# Mutations at the interface between a nanobody and a DUF2283 protein

A tyrosine, carried on a strand amid numerous aspartates and glutamates, marks the site examined here on a DUF2283 domain-containing protein from Micrococcaceae. The binder was a nanobody (VHH), numbered sequentially along its chain. All structures and binding outcomes were computed, and none was measured experimentally.

Target sequence: MKMTFDAEVCAAYIQLASEIATVDDSWPLDGFIAGIDDVIVDLNADRNVLGIEILGKYGDGPEIILAAIADGSVANALAAEGFDCPELRGNPDITIQLIN

Starting nanobody: QVQLQESGGGLVQPGGSLRLSCAASGSISTMRNVGWYRQDPGKGRELVALIYINGYKKYAGSVKGRFTISRDNAKNTVYLEMSSLKPEDTAVYYCNAFAFSEGGGMESFWGQGTQVTVSS

Predicted starting complex, target first:
Amino acid sequence: MKMTFDAEVCAAYIQLASEIATVDDSWPLDGFIAGIDDVIVDLNADRNVLGIEILGKYGDGPEIILAAIADGSVANALAAEGFDCPELRGNPDITIQLIN
Amino acid sequence: QVQLQESGGGLVQPGGSLRLSCAASGSISTMRNVGWYRQDPGKGRELVALIYINGYKKYAGSVKGRFTISRDNAKNTVYLEMSSLKPEDTAVYYCNAFAFSEGGGMESFWGQGTQVTVSS
Repeated sequence: MKMTFDAEVCAAYIQLASEIATVDDSWPLDGFIAGIDDVIVDLNADRNVLGIEILGKYGDGPEIILAAIADGSVANALAAEGFDCPELRGNPDITIQLIN
Repeated sequence: QVQLQESGGGLVQPGGSLRLSCAASGSISTMRNVGWYRQDPGKGRELVALIYINGYKKYAGSVKGRFTISRDNAKNTVYLEMSSLKPEDTAVYYCNAFAFSEGGGMESFWGQGTQVTVSS
């Protein structure tokens, strides 16, 4: 799966839907994830997950975010709030695309 | 391609107020989120405030209760209203926007920055 990363602000995005026409809600997760500032879930009108934004800490690279995905912390935080994202379970194969 | 232009910066005394504006050359209604970052001399850019397409707002802890972000889609403009300003708020303030890319994921756009200086 592809993850876009803006190194200027340590922000990553994973698009899970094949296309995003509209975003009806952007929902911040309430769980703690070590090294991660926030996780925000984009939802359609039916509350299906379109994509997720992962905010790292100021000055960090993408490796902290990749570690939180690989160890299941992100998937567990999503599941705890009722969002089922099976694509993020296990050891997903992630390609990073840097953006400016 | 979206271009962002900040305005409203300047010199203000501690306890003062400023309103920053970020005018976009394209529609901000298609931006997933827009907001403000700031850069202290000799440091990287840090989050100040974001407003998401659905109206959700996020603030840095250091500005919560003093700063207010808002968006006017009809004017393609994002505002940062700053009050109770402190010397530690001195920085260059940058407007930023994130949009969905046609190839999937995000693109980001940055303004040129506007200087805010809080000093007596």

The starting model reached that tyrosine, target Tyr13, through CDR3, while CDR1, CDR2 and the framework covered other parts of the site. Each mutant was built on, and compared with, the best design so far.

## R32Y

Binder Arg32, in CDR1, formed salt bridges with target Asp42 and Glu53. Replacing it with tyrosine was predicted to be strongly deleterious. No reliable pose emerged, plausibly because a neutral ring cannot offset the carboxylates' charge.

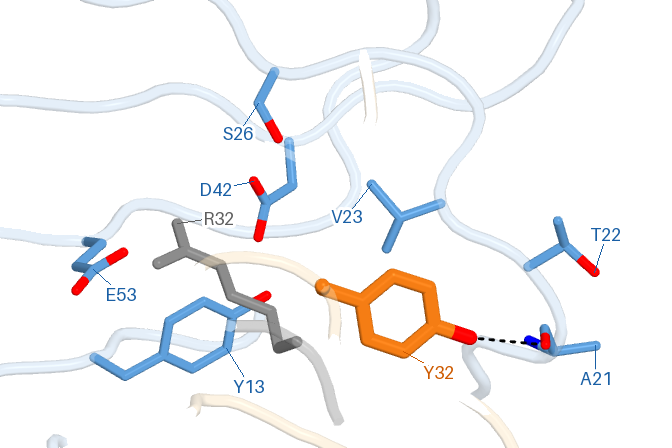
R32Y near target Asp42 and Glu53, with the old side chain gray, the new one orange and target residues blue. Here and below, any dashes link polar atoms that lie close in one sampled model; only those that persist from model to model count as bonds in the text.

## F98W/G103D

In CDR3, Phe98 lay against target Asp6 and Ala11, and Gly103 grazed target Lys2. Predicted binding was improved, and both mutations were carried forward. Trp98 hydrogen-bonded to Asp6 and extended its packing to target Val9, Ala12, Tyr13 and Glu53, while the Asp103 backbone bonded to Lys2. The larger indole, with its NH donor, offers a likely explanation, but neither mutation was tested alone.

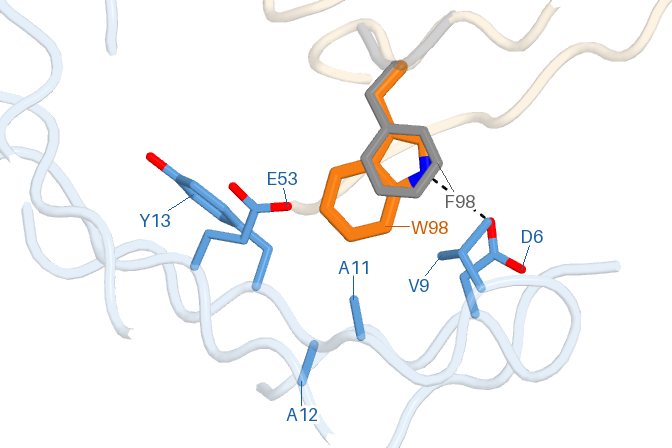
F98W among target Asp6, Val9, Ala11, Ala12, Tyr13 and Glu53.

## R32A/E107M

This mutant exchanged Arg32, the partner of target Asp42 and Glu53, together with CDR3 Glu107, which only brushed target Ile99. Predicted binding was greatly reduced. Met107 settled against Ile99, but Ala32 scarcely reached the target. The missing salt bridges were the probable cause, although the two effects could not be separated.

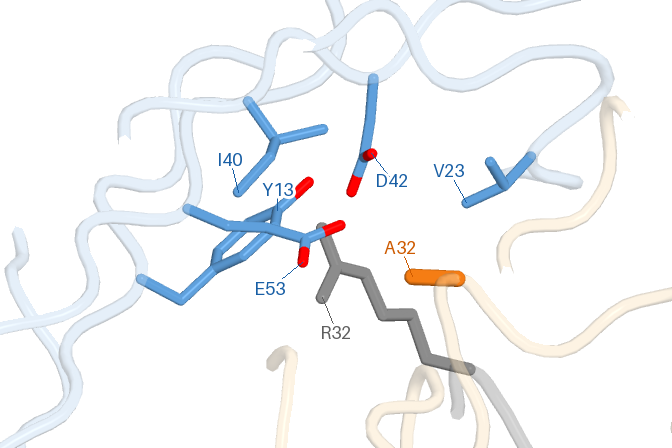
R32A beside target Tyr13, Asp42 and Glu53.

## R32T

Threonine, small and polar, was next substituted for the arginine that paired with target Asp42 and Glu53. The prediction was again strongly deleterious. Thr32 touched Asp42 and made a backbone hydrogen bond to target Ser26, and binder Asn33 bonded to Glu53. These neutral contacts apparently could not replace an ion pair.

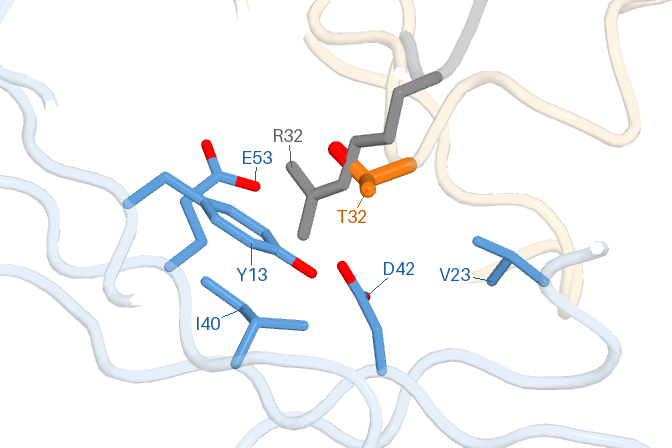
R32T beside target Ile40, Asp42 and Glu53.

## Y52L

CDR2 Tyr52 rested on target Ser26 and Ile40 and hydrogen-bonded to target Glu53. With leucine there, predicted binding fell sharply. Leu52 contacted target Pro28 and Ile40, but the pose moved and binder Asn54 lost its hold on target Asp25. Hydrophobic packing without a hydrogen-bond donor seemed insufficient.

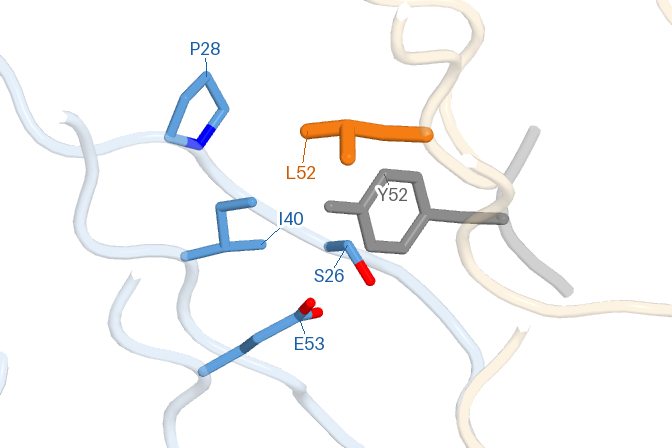
Y52L with target Ser26, Pro28, Ile40 and Glu53.

## Y52A

Alanine removed both the ring that covered target Ser26 and Ile40 and the hydroxyl that reached Glu53. This was predicted to be highly deleterious. Ala52 made only glancing contact with target Leu55, and in the altered pose binder Arg45 lost its salt bridge to target Glu8. Tyr52 therefore probably helped to orient the whole nanobody.

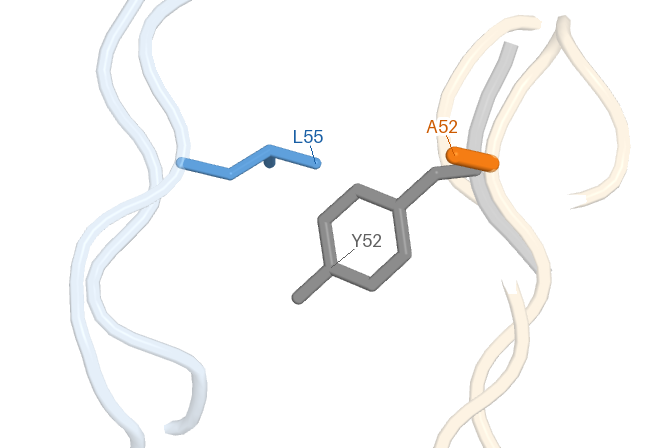
Y52A near target Leu55, with the old binder superposed on the new pose.

## Y56I

Tyr56, also in CDR2, packed against target Pro28. Isoleucine reduced predicted binding. It found no stable partner, and the nanobody shifted, separating framework Tyr37 from target Val9. Aromatic faces stack well on proline, which a branched aliphatic side chain may have failed to imitate.

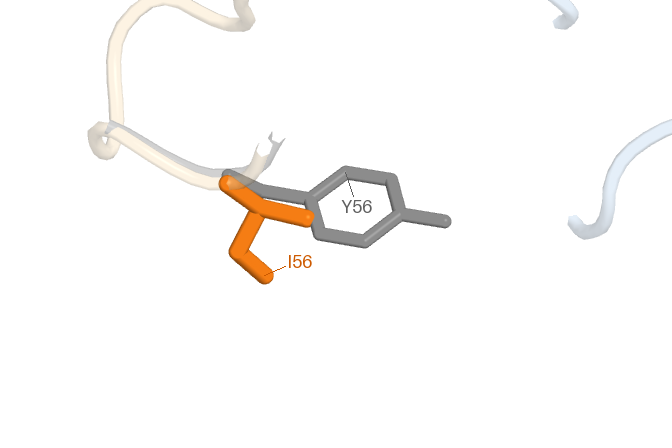
Y56I with the old binder superposed on the new pose and no target residue near enough to draw.

## R32H

Histidine, which can donate hydrogen bonds, took the place of Arg32 opposite target Asp42 and Glu53. A large reduction in binding was predicted. His32 bonded to Asp42 and leaned on target Tyr13, yet formed no salt bridge. Being shorter and mostly uncharged at neutral pH, it presumably could not serve both acids.

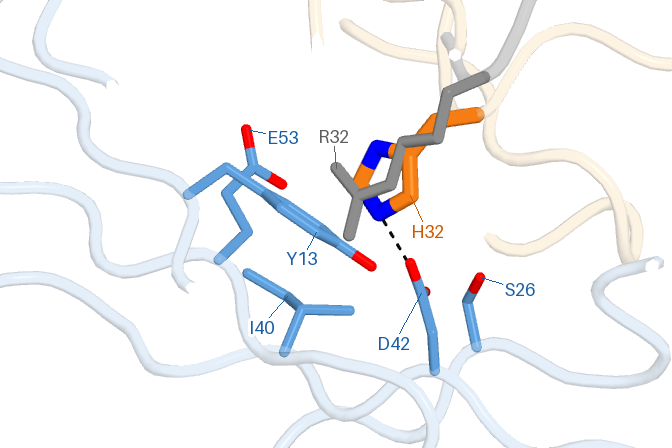
R32H with target Tyr13, Asp42 and Glu53.

## M106I

CDR3 Met106 lay on target Tyr13 and made a backbone hydrogen bond to target Thr4. Isoleucine was predicted to be beneficial and joined Trp98 and Asp103 in the best design so far. Ile106 kept the Tyr13 contact and added target Ile99, though the backbone bond disappeared. A compact, less flexible hydrophobe may have fitted these strands more snugly.

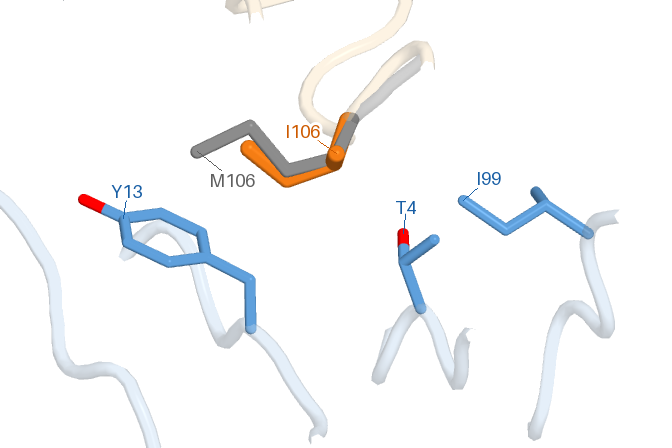
M106I with target Thr4, Tyr13 and Ile99.

## Y52L/G105N

Leucine again replaced Tyr52, which contacted target Ser26, Ile40 and Glu53, while asparagine replaced CDR3 Gly105, loosely adjacent to target Lys2, Thr4 and Gln15. Predicted binding was much reduced. Leu52 packed on Ser26, Pro28 and Ile40 without bonding to Glu53, and Asn105 only skimmed Gln15. The earlier Y52L result suggested that leucine alone could account for the loss.

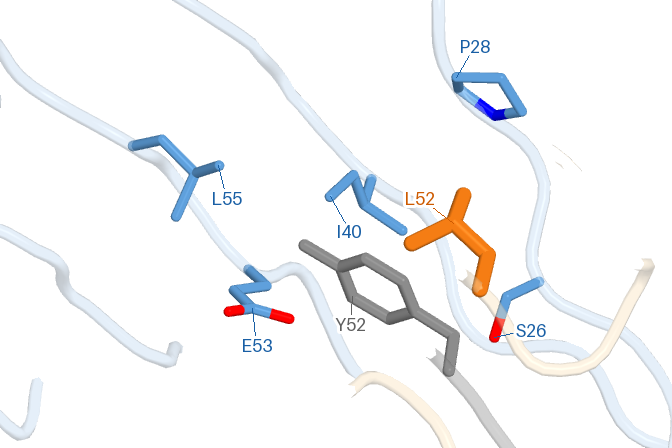
Y52L with target Ser26, Pro28, Ile40, Glu53 and Leu55.

## R32Y in the Ile106 background

Tyrosine was revisited at position 32, where arginine now touched target Tyr13 besides pairing with Asp42 and Glu53. Once more the mutation was predicted to be severely deleterious, and no dependable pose was obtained. The CDR3 mutations had evidently not relieved the need for arginine.

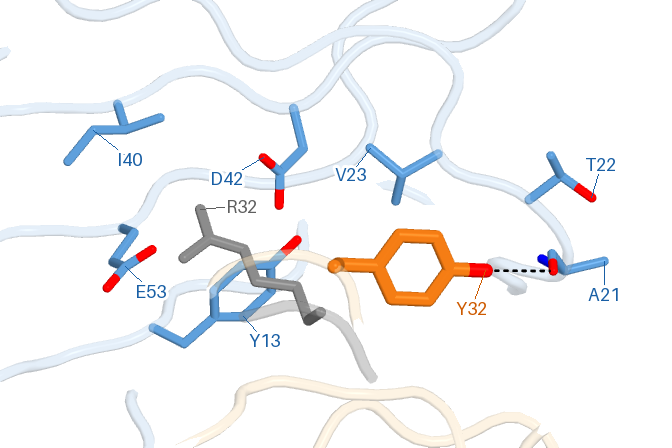
R32Y near target Tyr13, Asp42 and Glu53.

## L50E/Y56N

In CDR2, Leu50 lightly touched target Leu55, and Tyr56 covered target Pro28. Together the mutations greatly reduced predicted binding. Asn56 bonded to the backbone of target Ser26, but Glu50 came close to target Glu53, which lost its hydrogen bond from binder Tyr52. Charge repulsion and removal of the ring may both have contributed.

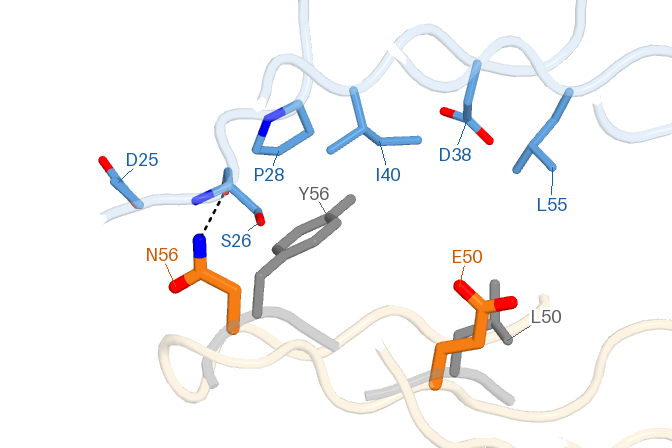
L50E/Y56N near target Ser26, Pro28, Asp38 and Leu55.

## Y56F/S108D

Here Tyr56, seated on target Pro28, lost its hydroxyl, and CDR3 Ser108, hydrogen-bonded to target Asp6, became aspartate. The pair was predicted to be strongly deleterious. The pose changed, leaving Phe56 against target Asp38 and Asp108 against target Ile99. Putting a carboxylate where Asp6 had a donor was a plausible cause, but a role for the tyrosine hydroxyl could not be excluded.

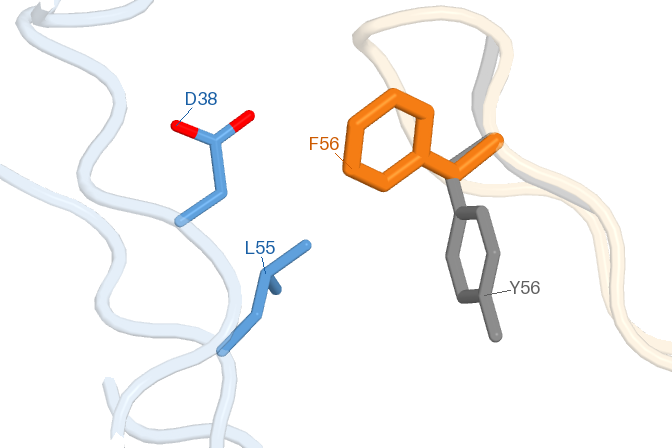
Y56F near target Asp38 and Leu55, with the old binder superposed on the new pose.

## N54T

CDR2 Asn54 contacted target Asp25 and Ser26, hydrogen-bonding to the former and to the backbone of the latter. Threonine improved predicted binding and was retained. Thr54 bonded to Ser26 and packed along the target from Val23 to Ser26, while binder Tyr56 also gained contact with Ser26. Its methyl and hydroxyl groups probably suited this partly polar strand edge.

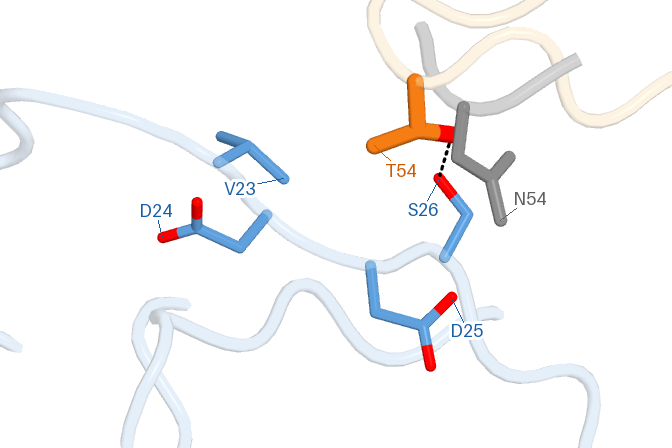
N54T along target Val23, Asp24, Asp25 and Ser26.

## T54L

The new Thr54, spanning target Val23 to Ser26, was then changed to leucine. Predicted binding dropped steeply. Leu54 touched only target Asp24, and the hydrogen bond to Ser26 was gone. Since asparagine and threonine both fared better, the position appeared to favor a small polar side chain.

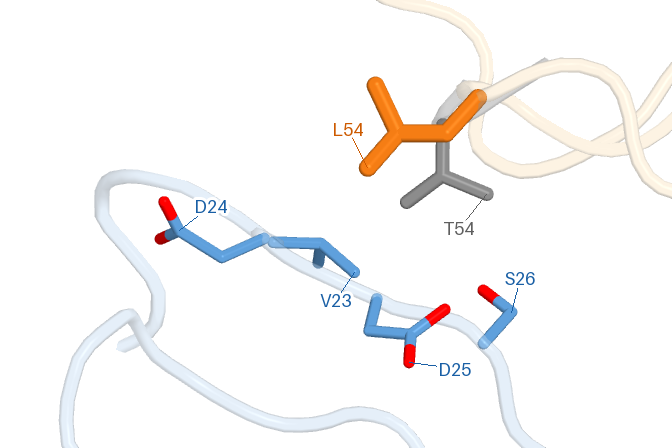
T54L along target Val23, Asp24, Asp25 and Ser26.

## R32T/I53Q

Arg32, engaged with target Tyr13, Asp42 and Glu53, was mutated alongside CDR2 Ile53, which rested on target Val23. A strongly deleterious effect was predicted. Thr32 held no persistent contact, and Gln53 hardly reached Val23. Because R32T had been so costly alone, the share due to glutamine remained uncertain.

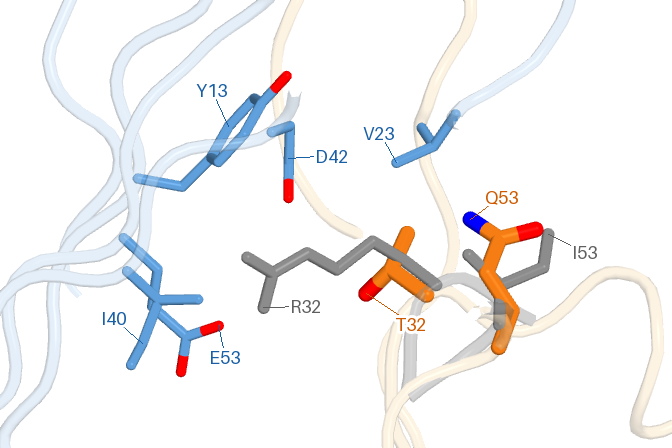
R32T/I53Q near target Tyr13, Val23, Asp42 and Glu53.

## N96Q

Asn96, at the base of CDR3, had only marginal contact with target Val9. Lengthening it to glutamine was predicted to be deleterious. Gln96 grazed target Asp6 and Val9, while elsewhere binder Tyr52 and Ile53 lost their packing on target Ser26 and Val23, respectively. The local contacts did not explain the result.

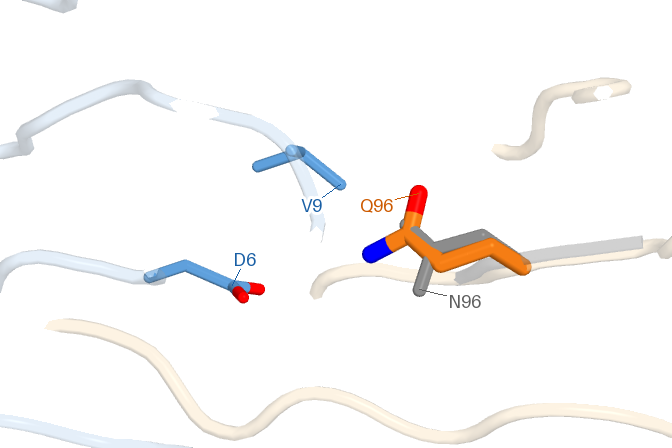
N96Q near target Asp6 and Val9.

## Y52W

Tryptophan replaced Tyr52, which packed on target Ser26, Ile40 and Glu53 and hydrogen-bonded to the last. Predicted binding was reduced, though less drastically than with leucine or alanine. Trp52 preserved the hydrogen bond and the Ser26 and Ile40 contacts, but neighboring Ile53 and Thr54 lost target Val23 and Asp24, respectively. The indole probably supplied suitable chemistry with too much bulk.

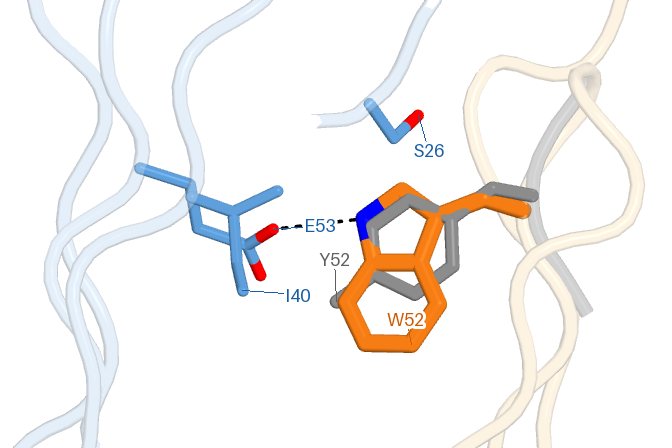
Y52W with target Ser26, Ile40 and Glu53.

## I106Y

Ile106, in contact with target Thr4 and Tyr13, was enlarged to tyrosine. This mutation was predicted to be highly deleterious. Tyr106 kept only Tyr13, and binder Trp98 lost its packing on target Val9 and Tyr13. A rigid ring may have crowded the tryptophan where methionine and isoleucine had not.

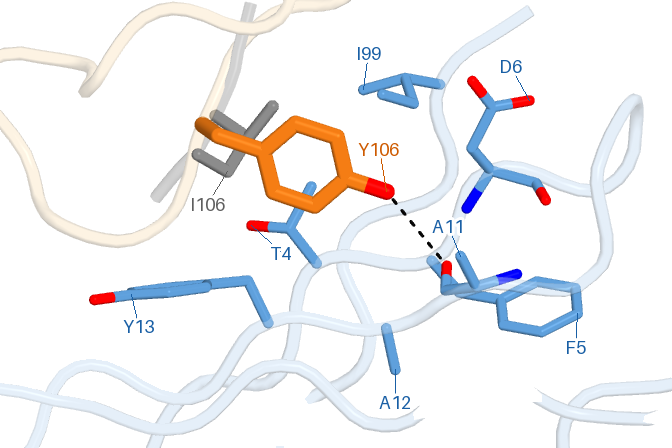
I106Y among target Thr4, Asp6, Ala11, Tyr13 and Ile99.

## The resulting design

The best design overall carried N54T/F98W/G103D/M106I. Its predicted binding was greatly improved over that of the starting nanobody, and its interface was modelled with confidence.

Final nanobody: QVQLQESGGGLVQPGGSLRLSCAASGSISTMRNVGWYRQDPGKGRELVALIYITGYKKYAGSVKGRFTISRDNAKNTVYLEMSSLKPEDTAVYYCNAWAFSEDGGIESFWGQGTQVTVSS

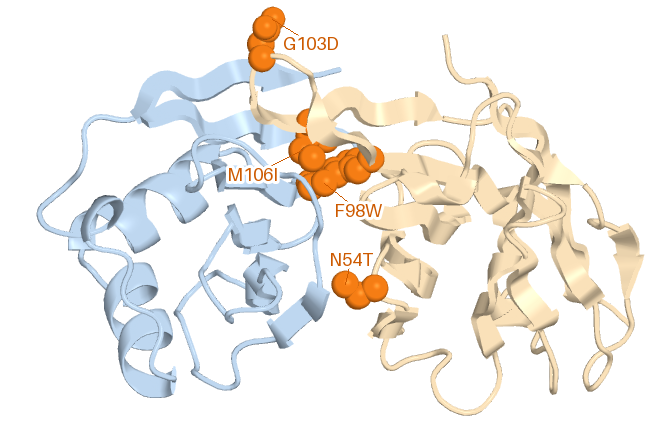
The final complex, with the target pale blue, the binder pale orange and side chains differing from the start as orange spheres.

## What the predictions favor

Above all, the predictions favor arginine at binder position 32, opposite target Asp42 and Glu53, and tyrosine at 52, covering target Ile40 while bonding to Glu53. Position 54 prefers a small polar residue, best threonine, beside target Ser26, and tyrosine remains the preferred partner for target Pro28 at 56. In CDR3, they favor a compact aliphatic residue at 106 against target Tyr13, and tryptophan at 98 against target Asp6, although tryptophan was only tested together with Asp103.

Binder Tyr37, Arg45, Lys58, Phe100 and Trp110 supplied further packing and salt bridges but were never varied. The changes to avoid are loss of the charge at 32, replacement of the phenol at 52, leucine at 54, isoleucine at 56, glutamine at 96 and tyrosine at 106. On the weaker evidence of double mutants, new carboxylates at 50 and 108, facing target Glu53 and Asp6, are also disfavored.